# Editing an antibody Fv against thiamine-phosphate synthase

The target is thiamine-phosphate synthase from Chloroflexota, possibly a single domain of it.

Target sequence: MLKRKNFPNKILCLITDTKIKNKKETLNIIENSVSSGFNMIQLREKHMSSLELLDFGRKIQKIINNRALFIINDRVDIAMALKSDGIHLGEKSIPINLVKNLLGKEFLIGKSIHQVDSSLSIYESLINYWILGPIYKTLSHPNSKPIGLTPISELKKISKTPIIGIGGINENNSKDVIKKGCSGVAVKRYILESQKIHDDTKLIMKSIT

Starting Fv, numbered sequentially along each chain: VH: QVQLLESGAELARPGASVKLSCKASGYTFTSRAMQWVRQRPGQGLEWIGAIRPYDGITRYSQKFKGKATLTADTSSSTASMQLSSLASEDSAVYYCARPDKTMDYWGQGTSVTVSS VL: DIQMTQSPSSLSASLGGKVTITCKANQDINEALAWYQHKPGKGPRLLIYYASLLASGISSRFSGSGSGRDYSFSISNLEPEDAATYYCLQFSTLPHTFGGGTKLEIK

In silico complex, binder last:
């Protein structure tokens, strides 16, 4: 049974990438991150088979132990099988109305955007949060032009849906992201490559609160 | 370069239906919603609705619910609006428009005349 | 729906002069306001977006300002091609709504 979620006032999201850290290391990082204040974990592993992704997702879900929102990237079938808290949709994911038909109203739905225009208001009340980026230059997408902070304020003018900033975010620049109107931040390399996860989590948490 | 080419003028009888089309080129058709606006003779601009071609999600101004039906054909990069149960007040020029920030790119307009 | 009250409905001005047109929303639209020029036989042309930002290729003779519910638009150094009808548009929430329009004549 899917349950209705209380969406946190401020989101600190970790996105997985087993190309940066292997599965075992990633599970340990997730435990440390959730214990230190991360309240959303997004499983995003485009290279994994369905069975691999399901098995890895079960291990992540057990480690989270309901201390954070657990979000599946793209794979509706895996989100359904795991009974995750939600699903995150990219530009190449299946259409949102089909996702809603398959998952029902209890799943949180997030959507990625990389530019802001007035037609995005069409999604108002259909999704639970935006992920907007890349805000800053990031090694994860070295050929992508960062969009900067201005799109955050533009989106706030046309949507009441919470915005999570992504791309090149760390403890030194996340305060500006929040000041422009984001309700949280998502990080990948900042935590996955951290040598001091607890300390870095505390630093970025202070920056966004 | 972005171009929106609308279908030709329509002459219709009261009670009939017409289907207006807007063929898009110069961008990825599914990347943005297509919006529709009309202008009645001697009147201002009115926003009708929008459709996102990728997933078919539509929004309508309340005034046009039941009057206008928006569709999109991704194989031909064409957005369409069907106007039903035509009356004299539906005589207008109808525009399609696509945003970059808001409605930045517009078609040339399609004239619809409903003869009494 | 958000109502946009545009004033004046018509306006006549001399070449080289300056005109100002206003739009008032019945609720806060958070600067999600655009200004359009519309001439017969053509689609509307975007001049200003987000209340004050000049659209690409638009002369700096056009300007906009405002916040909250109250917005204004000005054309300086009027030229013959400025004769047109001008509309504001709020795009803060759906449905998007236009002001009633201002017909500008150059005498």
């Amino acid at each position: 049974m899917l349950k209705r979620k209380n969406f946190p006032n401020k989101i600190l999201c970790l996105i997985t990438d087993t190309k940066i850290k292997n599965k075992k290391e990633t599970l340990n990082i997730i435990e440390n991150s959730v214990s230190s204040g991360f309240n959303m974990i997004q499983l995003r592993e485009k290279h994994m088979s369905s069975l691999e992704l399901l098995d890895f997702g079960r291990k992540i879900q057990k480690i989270i132990n309901n201390r954070a929102l657990f979000i599946i990237n793209d794979r509706v079938d895996i989100a359904m099988a795991l009974k995750s808290d939600g699903i995150h949709l990219g530009e190449k994911s299946i259409p949102i109305n089909l996702v809603k038909n398959l998952l029902g109203k209890e799943f949180l739905i997030g959507k990625s955007i990389h530019q802001v225009d007035s037609s995005l208001s069409i999604y108002e009340s259909l999704i639970n949060y935006w992920i907007l980026g890349p805000i800053y230059k990031t090694l994860s997408h070295p050929n992508s032009k960062p969009i900067g902070l201005t799109p955050i304020s533009e989106l706030k003018k046309i949507s009441k849906t919470p915005i999570i900033g992504i791309g090149g975010i760390n403890e030194n620049n996340s305060k500006d992201v929040i000041k422009k109107g984001c309700s949280g931040v998502a990080v990948k390399r900042y935590i996955l490559e951290s040598q001091k996860i607890h300390d870095d989590t505390k630093l970025i948490m202070k920056s966004i609160t | 370069q972005v171009q929106l080419l609308e279908s030709g003028a329509e002459l219709a009888r009261p009670g009939a239906s017409v289907k207006l089309s807007c063929k898009a080129s110069g961008y990825t058709f599914t990347s943005r919603a297509m919006q529709w606006v009309r202008q009645r003779p001697g009147q201002g601009l009115e926003w009708i609705g929008a459709i996102r071609p990728y997933d078919g999600i539509t929004r309508y101004s309340q005034k046009f619910k039941g009057k206008a039906t928006l569709t999109a054909d991704t194989s031909s990069s064409t957005a369409s609006m069907q106007l039903s149960s035509l009356a004299s007040e539906d005589s207008a020029v109808y525009y399609c428009a696509r945003p970059d920030k808001t409605m930045d790119y517009w078609g040339q307009g399609t004239s619809v005349t409903v003869s009494s | 729906d958000i109502q946009m009250t545009q004033s004046p409905s018509s306006l006549s001005a001399s070449l080289g002069g300056k005109v100002t047109i206003t739009c008032k929303a019945n609720q806060d639209i958070n600067e999600a306001l655009a200004w359009y020029q519309h001439k017969p036989g053509k689609g509307p042309r975007l001049l200003i977006y987000y209340a004050s930002l000049l659209a690409s290729g638009i002369s700096s003779r056009f300007s906009g300002s405002g916040s909250g519910r109250d917005y204004s638009f000005s054309i300086s150094n009027l030229e013959p091609e400025d004769a047109a009808t001008y509309y504001c548009l709020q795009f803060s929430t759906l449905p998007h709504t236009f002001g009633g329009g201002t017909k500008l004549e150059i005498k």

Every structure here, and every gain, loss or tie in binding, is a computational estimate rather than a measurement.

## CDR-L1 and the target's Lys157

The first mutant carries light-chain E31Q, and the predicted effect on binding is favorable. Glu31, in CDR-L1, forms a salt bridge with the target's Lys157, whereas the uncharged Gln31 only grazes that lysine. Across the interface, heavy-chain Tyr54 gains hydrogen bonds to the backbone of the target's Glu91 and Lys92.

Exposed salt bridges often contribute little, because water already satisfies both charges. That may be why this one is expendable, though the local contacts don't explain the gain. E31Q is carried forward, and this mutant becomes the running best.

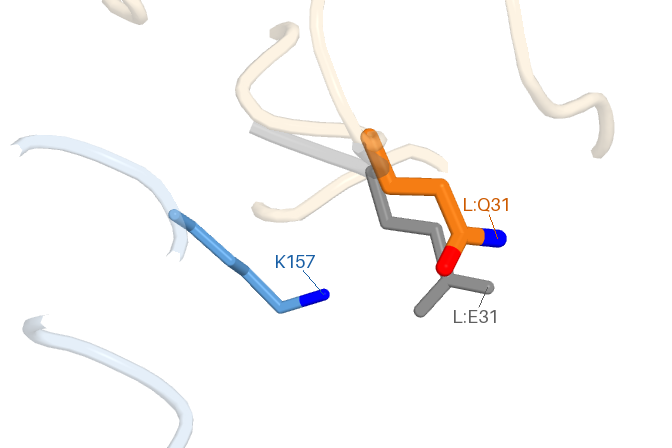
Light-chain E31Q beside the target's Lys157, with the old side chain in gray, the new one in orange and target residues in blue. Here and below, any dashes link polar atoms that lie close in one sampled model; only those that persist from model to model count as bonds in the text.

## CDR-H2 and the target's Tyr123

Heavy-chain D55N sharply weakens predicted affinity. Asp55, in CDR-H2, rests against the target's Pro95 and Tyr123 and hydrogen-bonds to the tyrosine. Asn55 keeps only the Pro95 contact, and the neighboring Tyr54 loses its hold on the target's Glu91 and Lys92. A new hydrogen bond from light-chain Gln31 to the target's Lys157 does not compensate.

The two side chains are nearly the same size, so the likely difference is that a carboxylate accepts a tyrosine's hydrogen bond more strongly than an amide does. Asp55 stays.

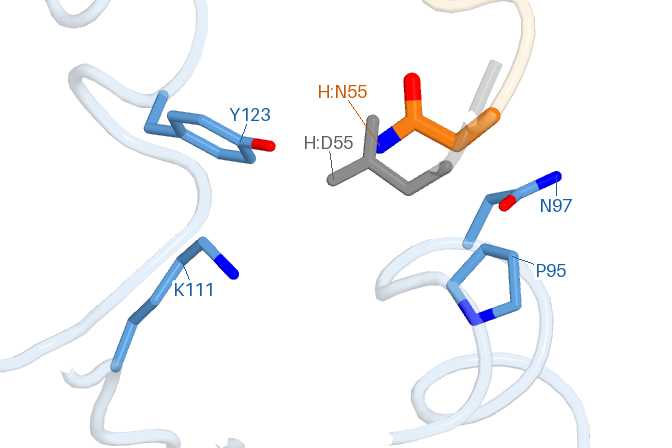
Heavy-chain D55N with the target's Pro95, Asn97, Lys111 and Tyr123.

## CDR-L3 between Ser118 and Ile158

Per the model, light-chain F91Y probably impairs recognition severely. Phe91, in CDR-L3, lies against the target's Ser118 and Ile158, and Tyr91 touches the same residues. Heavy-chain Tyr54 again slips away from the target's Glu91 and Lys92.

The contacts at position 91 don't account for so large a drop. One possibility is that the added hydroxyl is confined without a hydrogen-bonding partner. The running best keeps Phe91.

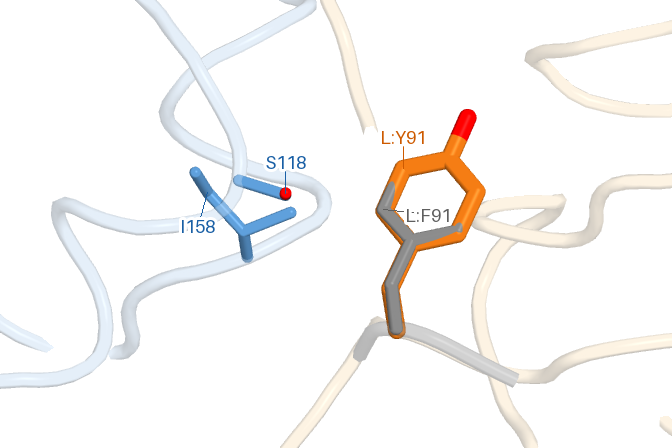
Light-chain F91Y with the target's Ser118 and Ile158.

## CDR-H1 and CDR-L1

The paired substitution heavy-chain A33G/light-chain N30K enhances predicted affinity. Ala33, in CDR-H1, only brushes the target's Ser119, while Gly33 hydrogen-bonds to it through its backbone. In CDR-L1, Lys30 keeps Asn30's contact with the target's Lys157 and adds a backbone hydrogen bond to it.

Nearby, heavy-chain Arg52 trades its hydrogen bond to the target's Tyr123 for one to Ser119 and a salt bridge with Asp117. Heavy-chain Ala50 now meets the target's Ile122.

Both edited residues make their new bonds through the main chain, which suggests a closer fit of the loops. Neither edit is tested alone, so the credit can't be divided. Both join the running best.

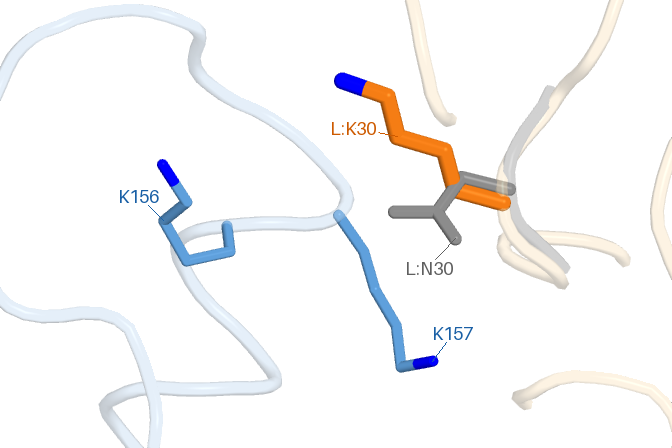
Light-chain N30K with the target's Lys156 and Lys157.

## Around the target's Ile122

The next mutant, heavy-chain D55W/I57N, is classified by the prediction as strongly affinity-reducing. In the running best, Asp55 hydrogen-bonds to the target's Tyr123, and Ile57, also in CDR-H2, covers the target's Ile96, Asn97 and Ile122. The mutant cannot be placed reliably on the target, so there are no new contacts to read.

Tryptophan replaces a small acceptor with a bulky ring, and asparagine sets a polar group against a largely hydrophobic patch. Either could be responsible, and both are dropped.

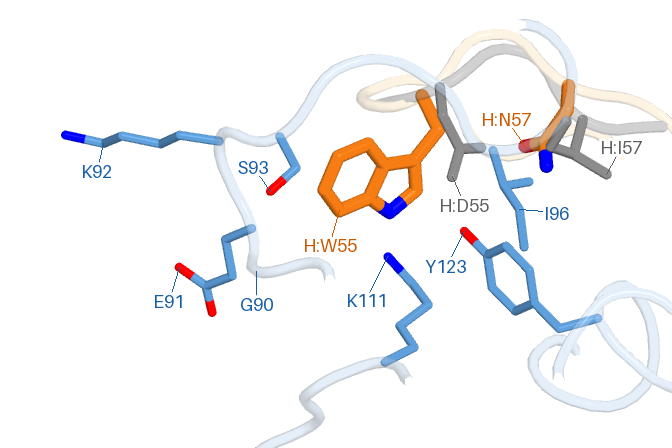
Heavy-chain D55W/I57N overlaid on the earlier design's pose, with target residues including Glu91, Lys92, Ser93, Ile96 and Tyr123.

For heavy-chain A50F/light-chain S92V, the computed call on binding is strongly unfavorable. Ala50, in CDR-H2, touches the target's Ile122, and Ser92, in CDR-L3, hydrogen-bonds to the backbone of the target's Lys157. This mutant also has no trustworthy binding geometry.

Phenylalanine may be too large for a space that a methyl group already spans, and valine has no hydroxyl to offer. Their effects can't be separated, and neither is kept.

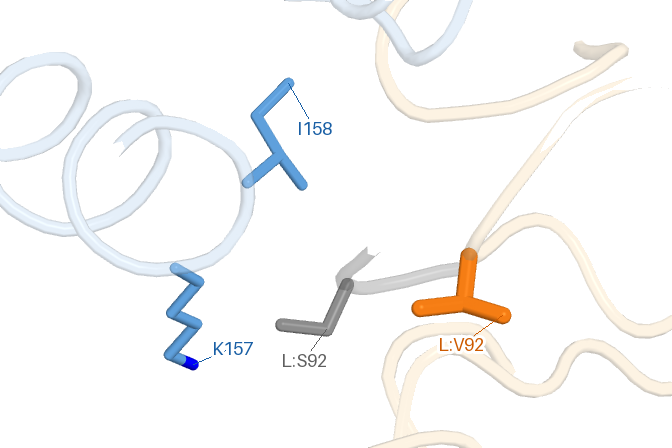
Light-chain S92V with the target's Lys157 and Ile158.

## CDR-L2 and the helix at Glu154

Light-chain Y50R greatly weakens predicted affinity. Tyr50, in CDR-L2, lies across the target's Glu154 and Lys157. Arg50 keeps both contacts and gains a salt bridge with Glu154, but also brings its positive charge close to Lys157. Heavy-chain Tyr54 and Arg59 lose some contacts too.

Where opposite charges sit side by side, attracting one can mean repelling the other. An uncharged ring avoids that conflict, which may be its advantage here. Tyr50 stays.

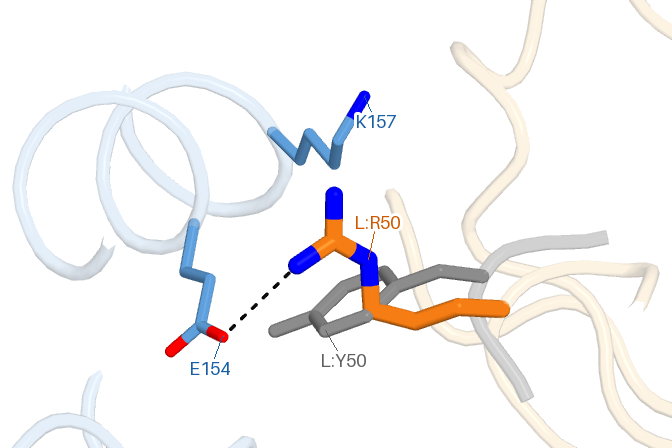
Light-chain Y50R with the target's Glu154 and Lys157.

## The edge of CDR-H3

According to the model, heavy-chain D100S probably leaves recognition intact. Asp100 and Ser100 both make only glancing contact with the target's Val116 and Asp117. Elsewhere, heavy-chain Arg32 loosens against the target's Asp117, Tyr54 loses its bond to the Lys92 backbone, and Arg59 leaves Leu126.

Removing an acid near Asp117 might seem helpful, but this side chain appears too peripheral to matter. The running best is unchanged.

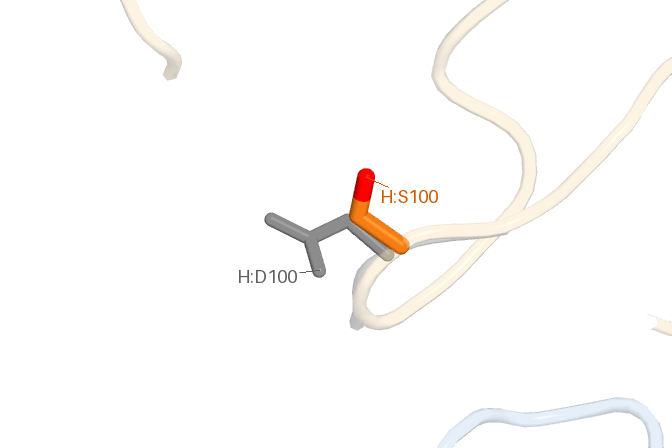
Heavy-chain D100S, with no target residue close enough to be drawn.

## The light chain at Lys157 and Ile158

The light-chain A32M substitution substantially reduces predicted affinity. Ala32, in CDR-L1, scarcely reaches the target's Lys157, while Met32 presses against both Lys157 and Ile158. However, light-chain Lys30 loses its backbone hydrogen bond to Lys157, and light-chain Tyr50 loses contact with the same residue.

The longer side chain seems to gain its contacts by pushing its neighbors off the target. Ala32 is retained.

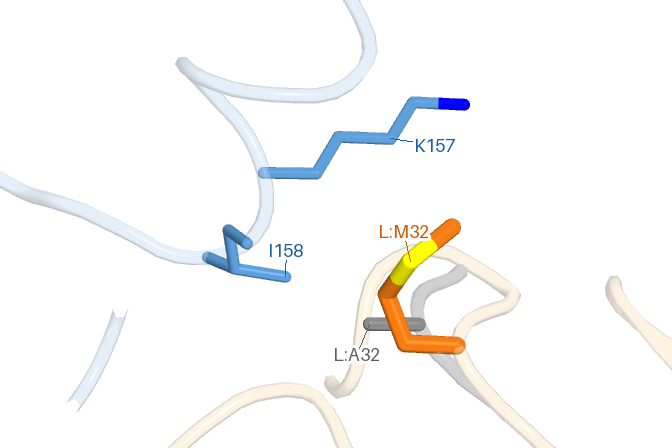
Light-chain A32M with the target's Lys157 and Ile158.

The model classifies light-chain S92T as affinity-neutral. Like Ser92, Thr92 hydrogen-bonds to the backbone of the target's Lys157. Heavy-chain Tyr54 loses its bond to the target's Lys92 and Arg59 its contact with Leu126, at no apparent cost.

Threonine is shaped much like valine, so branching alone probably does not explain the earlier A50F/S92V result. The running best keeps serine.

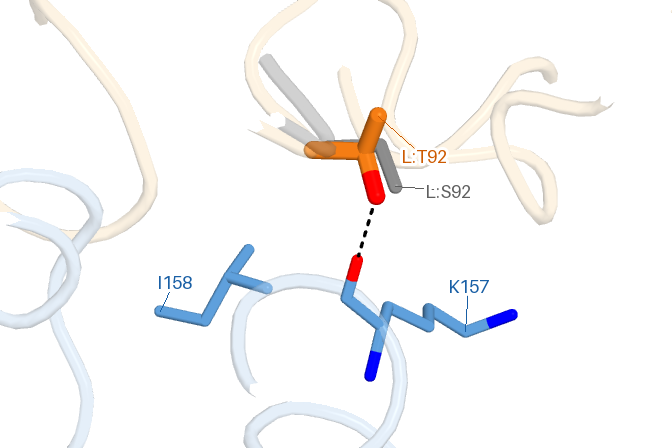
Light-chain S92T with the target's Lys157 and Ile158.

## Facing Ser118 and Ser119

For heavy-chain G33N/light-chain F91R, the predicted effect on binding is strongly unfavorable. Beforehand, Gly33 bonds through its backbone to the target's Ser119, and Phe91 rests on the target's Ile158. Afterward, the model finds no dependable arrangement of the complex.

Asparagine may crowd a close backbone approach, and arginine puts a charge against a hydrophobic side chain. The latter fits F91Y in suggesting that position 91 dislikes polar groups, though neither edit is isolated here. Both are discarded.

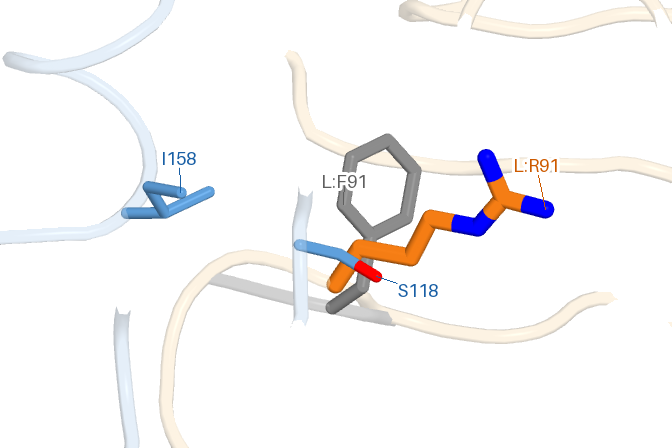
Light-chain F91R overlaid on the earlier design's pose, with the target's Ser118 and Ile158.

## CDR-H2 over Ser119, Ile122 and Tyr123

Heavy-chain R52I improves predicted affinity. Arg52 forms a salt bridge with the target's Asp117 and a hydrogen bond to Ser119, while lying against Ser119, Ile122 and Tyr123. Ile52 gives up the polar bonds but keeps the packing.

The rest of the loop adjusts. Heavy-chain Asp55 now touches the target's Ile96 and hydrogen-bonds to its backbone, and Tyr54 moves from the target's Glu91 to Pro95. Heavy-chain Arg32 loses some contact with Asp117.

A compact hydrophobic side chain plausibly suits Ile122 and Tyr123, and spares the cost of stripping water from arginine. R52I enters the running best.

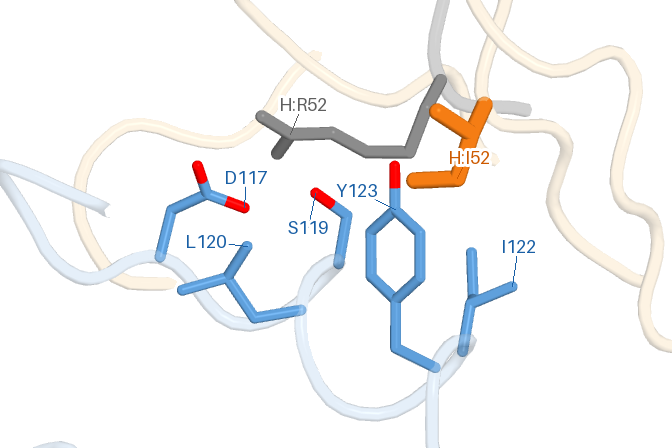
Heavy-chain R52I with the target's Asp117, Ser119, Leu120, Ile122 and Tyr123.

## The ring in CDR-L2

In the model, light-chain Y50F probably leaves recognition as it is. Phe50 covers the target's Glu154 and Lys157 just as Tyr50 does, although light-chain Lys30 loses its backbone bond to Lys157.

Together with Y50R, this suggests that the uncharged ring matters and its hydroxyl is optional. Tyr50 remains in the running best.

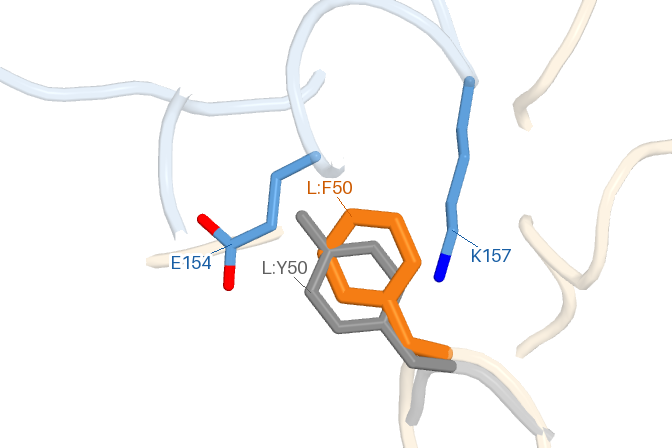
Light-chain Y50F with the target's Glu154 and Lys157.

## CDR-H3 against Asp117

The heavy-chain P99G substitution sharply reduces predicted affinity. Pro99 sits against the target's Asp117, and with Gly99 the model cannot settle on a convincing complex.

Proline restrains the backbone, while glycine frees it. The edit may therefore both remove a contact and loosen the loop that presents heavy-chain Lys101 to the target's Ser118 and Glu154. Pro99 is kept.

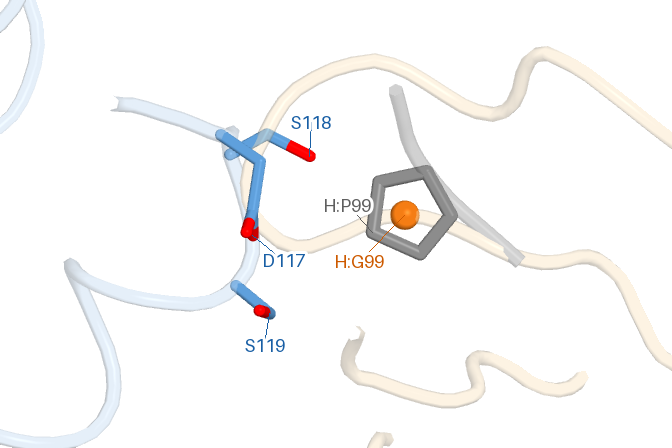
Heavy-chain P99G overlaid on the earlier design's pose, with the target's Asp117, Ser118 and Ser119.

## What this target wants

The best design overall carries heavy-chain A33G/R52I and light-chain N30K/E31Q. It is predicted to bind far better than the starting Fv, with a confidently modelled interface.

Final sequence: VH: QVQLLESGAELARPGASVKLSCKASGYTFTSRGMQWVRQRPGQGLEWIGAIIPYDGITRYSQKFKGKATLTADTSSSTASMQLSSLASEDSAVYYCARPDKTMDYWGQGTSVTVSS VL: DIQMTQSPSSLSASLGGKVTITCKANQDIKQALAWYQHKPGKGPRLLIYYASLLASGISSRFSGSGSGRDYSFSISNLEPEDAATYYCLQFSTLPHTFGGGTKLEIK

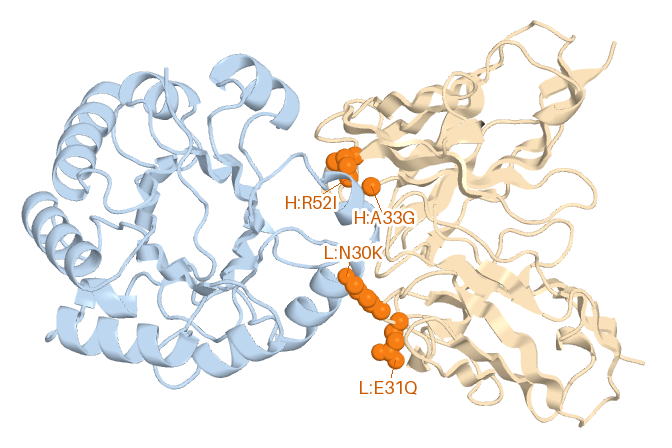
The final complex, with the target in pale blue, the binder in pale orange and side chains that differ from the start as orange spheres.

Over the target's Pro95, Ile96, Ile122 and Tyr123, the predictions favor hydrophobic cover from heavy-chain Ile52 and Ile57, with Tyr54 alongside and Asp55 accepting a hydrogen bond from Tyr123.

Along the target's Gln115 to Ser119, they favor a close, largely polar fit. Heavy-chain Arg32 pairs with Asp117, Pro99 rests against it, Gly33 bonds to Ser119, and Gln35 and the Lys101 backbone bond to Ser118. The Lys101 side chain also pairs with the target's Glu154.

On the helix spanning the target's Glu154 to Ile158, they favor an uncharged aromatic ring at light-chain 50, phenylalanine at 91, a small residue at 32, and serine or threonine at 92.

The predictions argue against added bulk where the fit is already close, polar groups at light-chain 91, a positive charge at light-chain 50, and the loss of heavy-chain Asp55 or Pro99. Nor do they reward salt bridges for their own sake: E31Q and R52I each remove one and improve predicted binding, while Y50R adds one and fares far worse.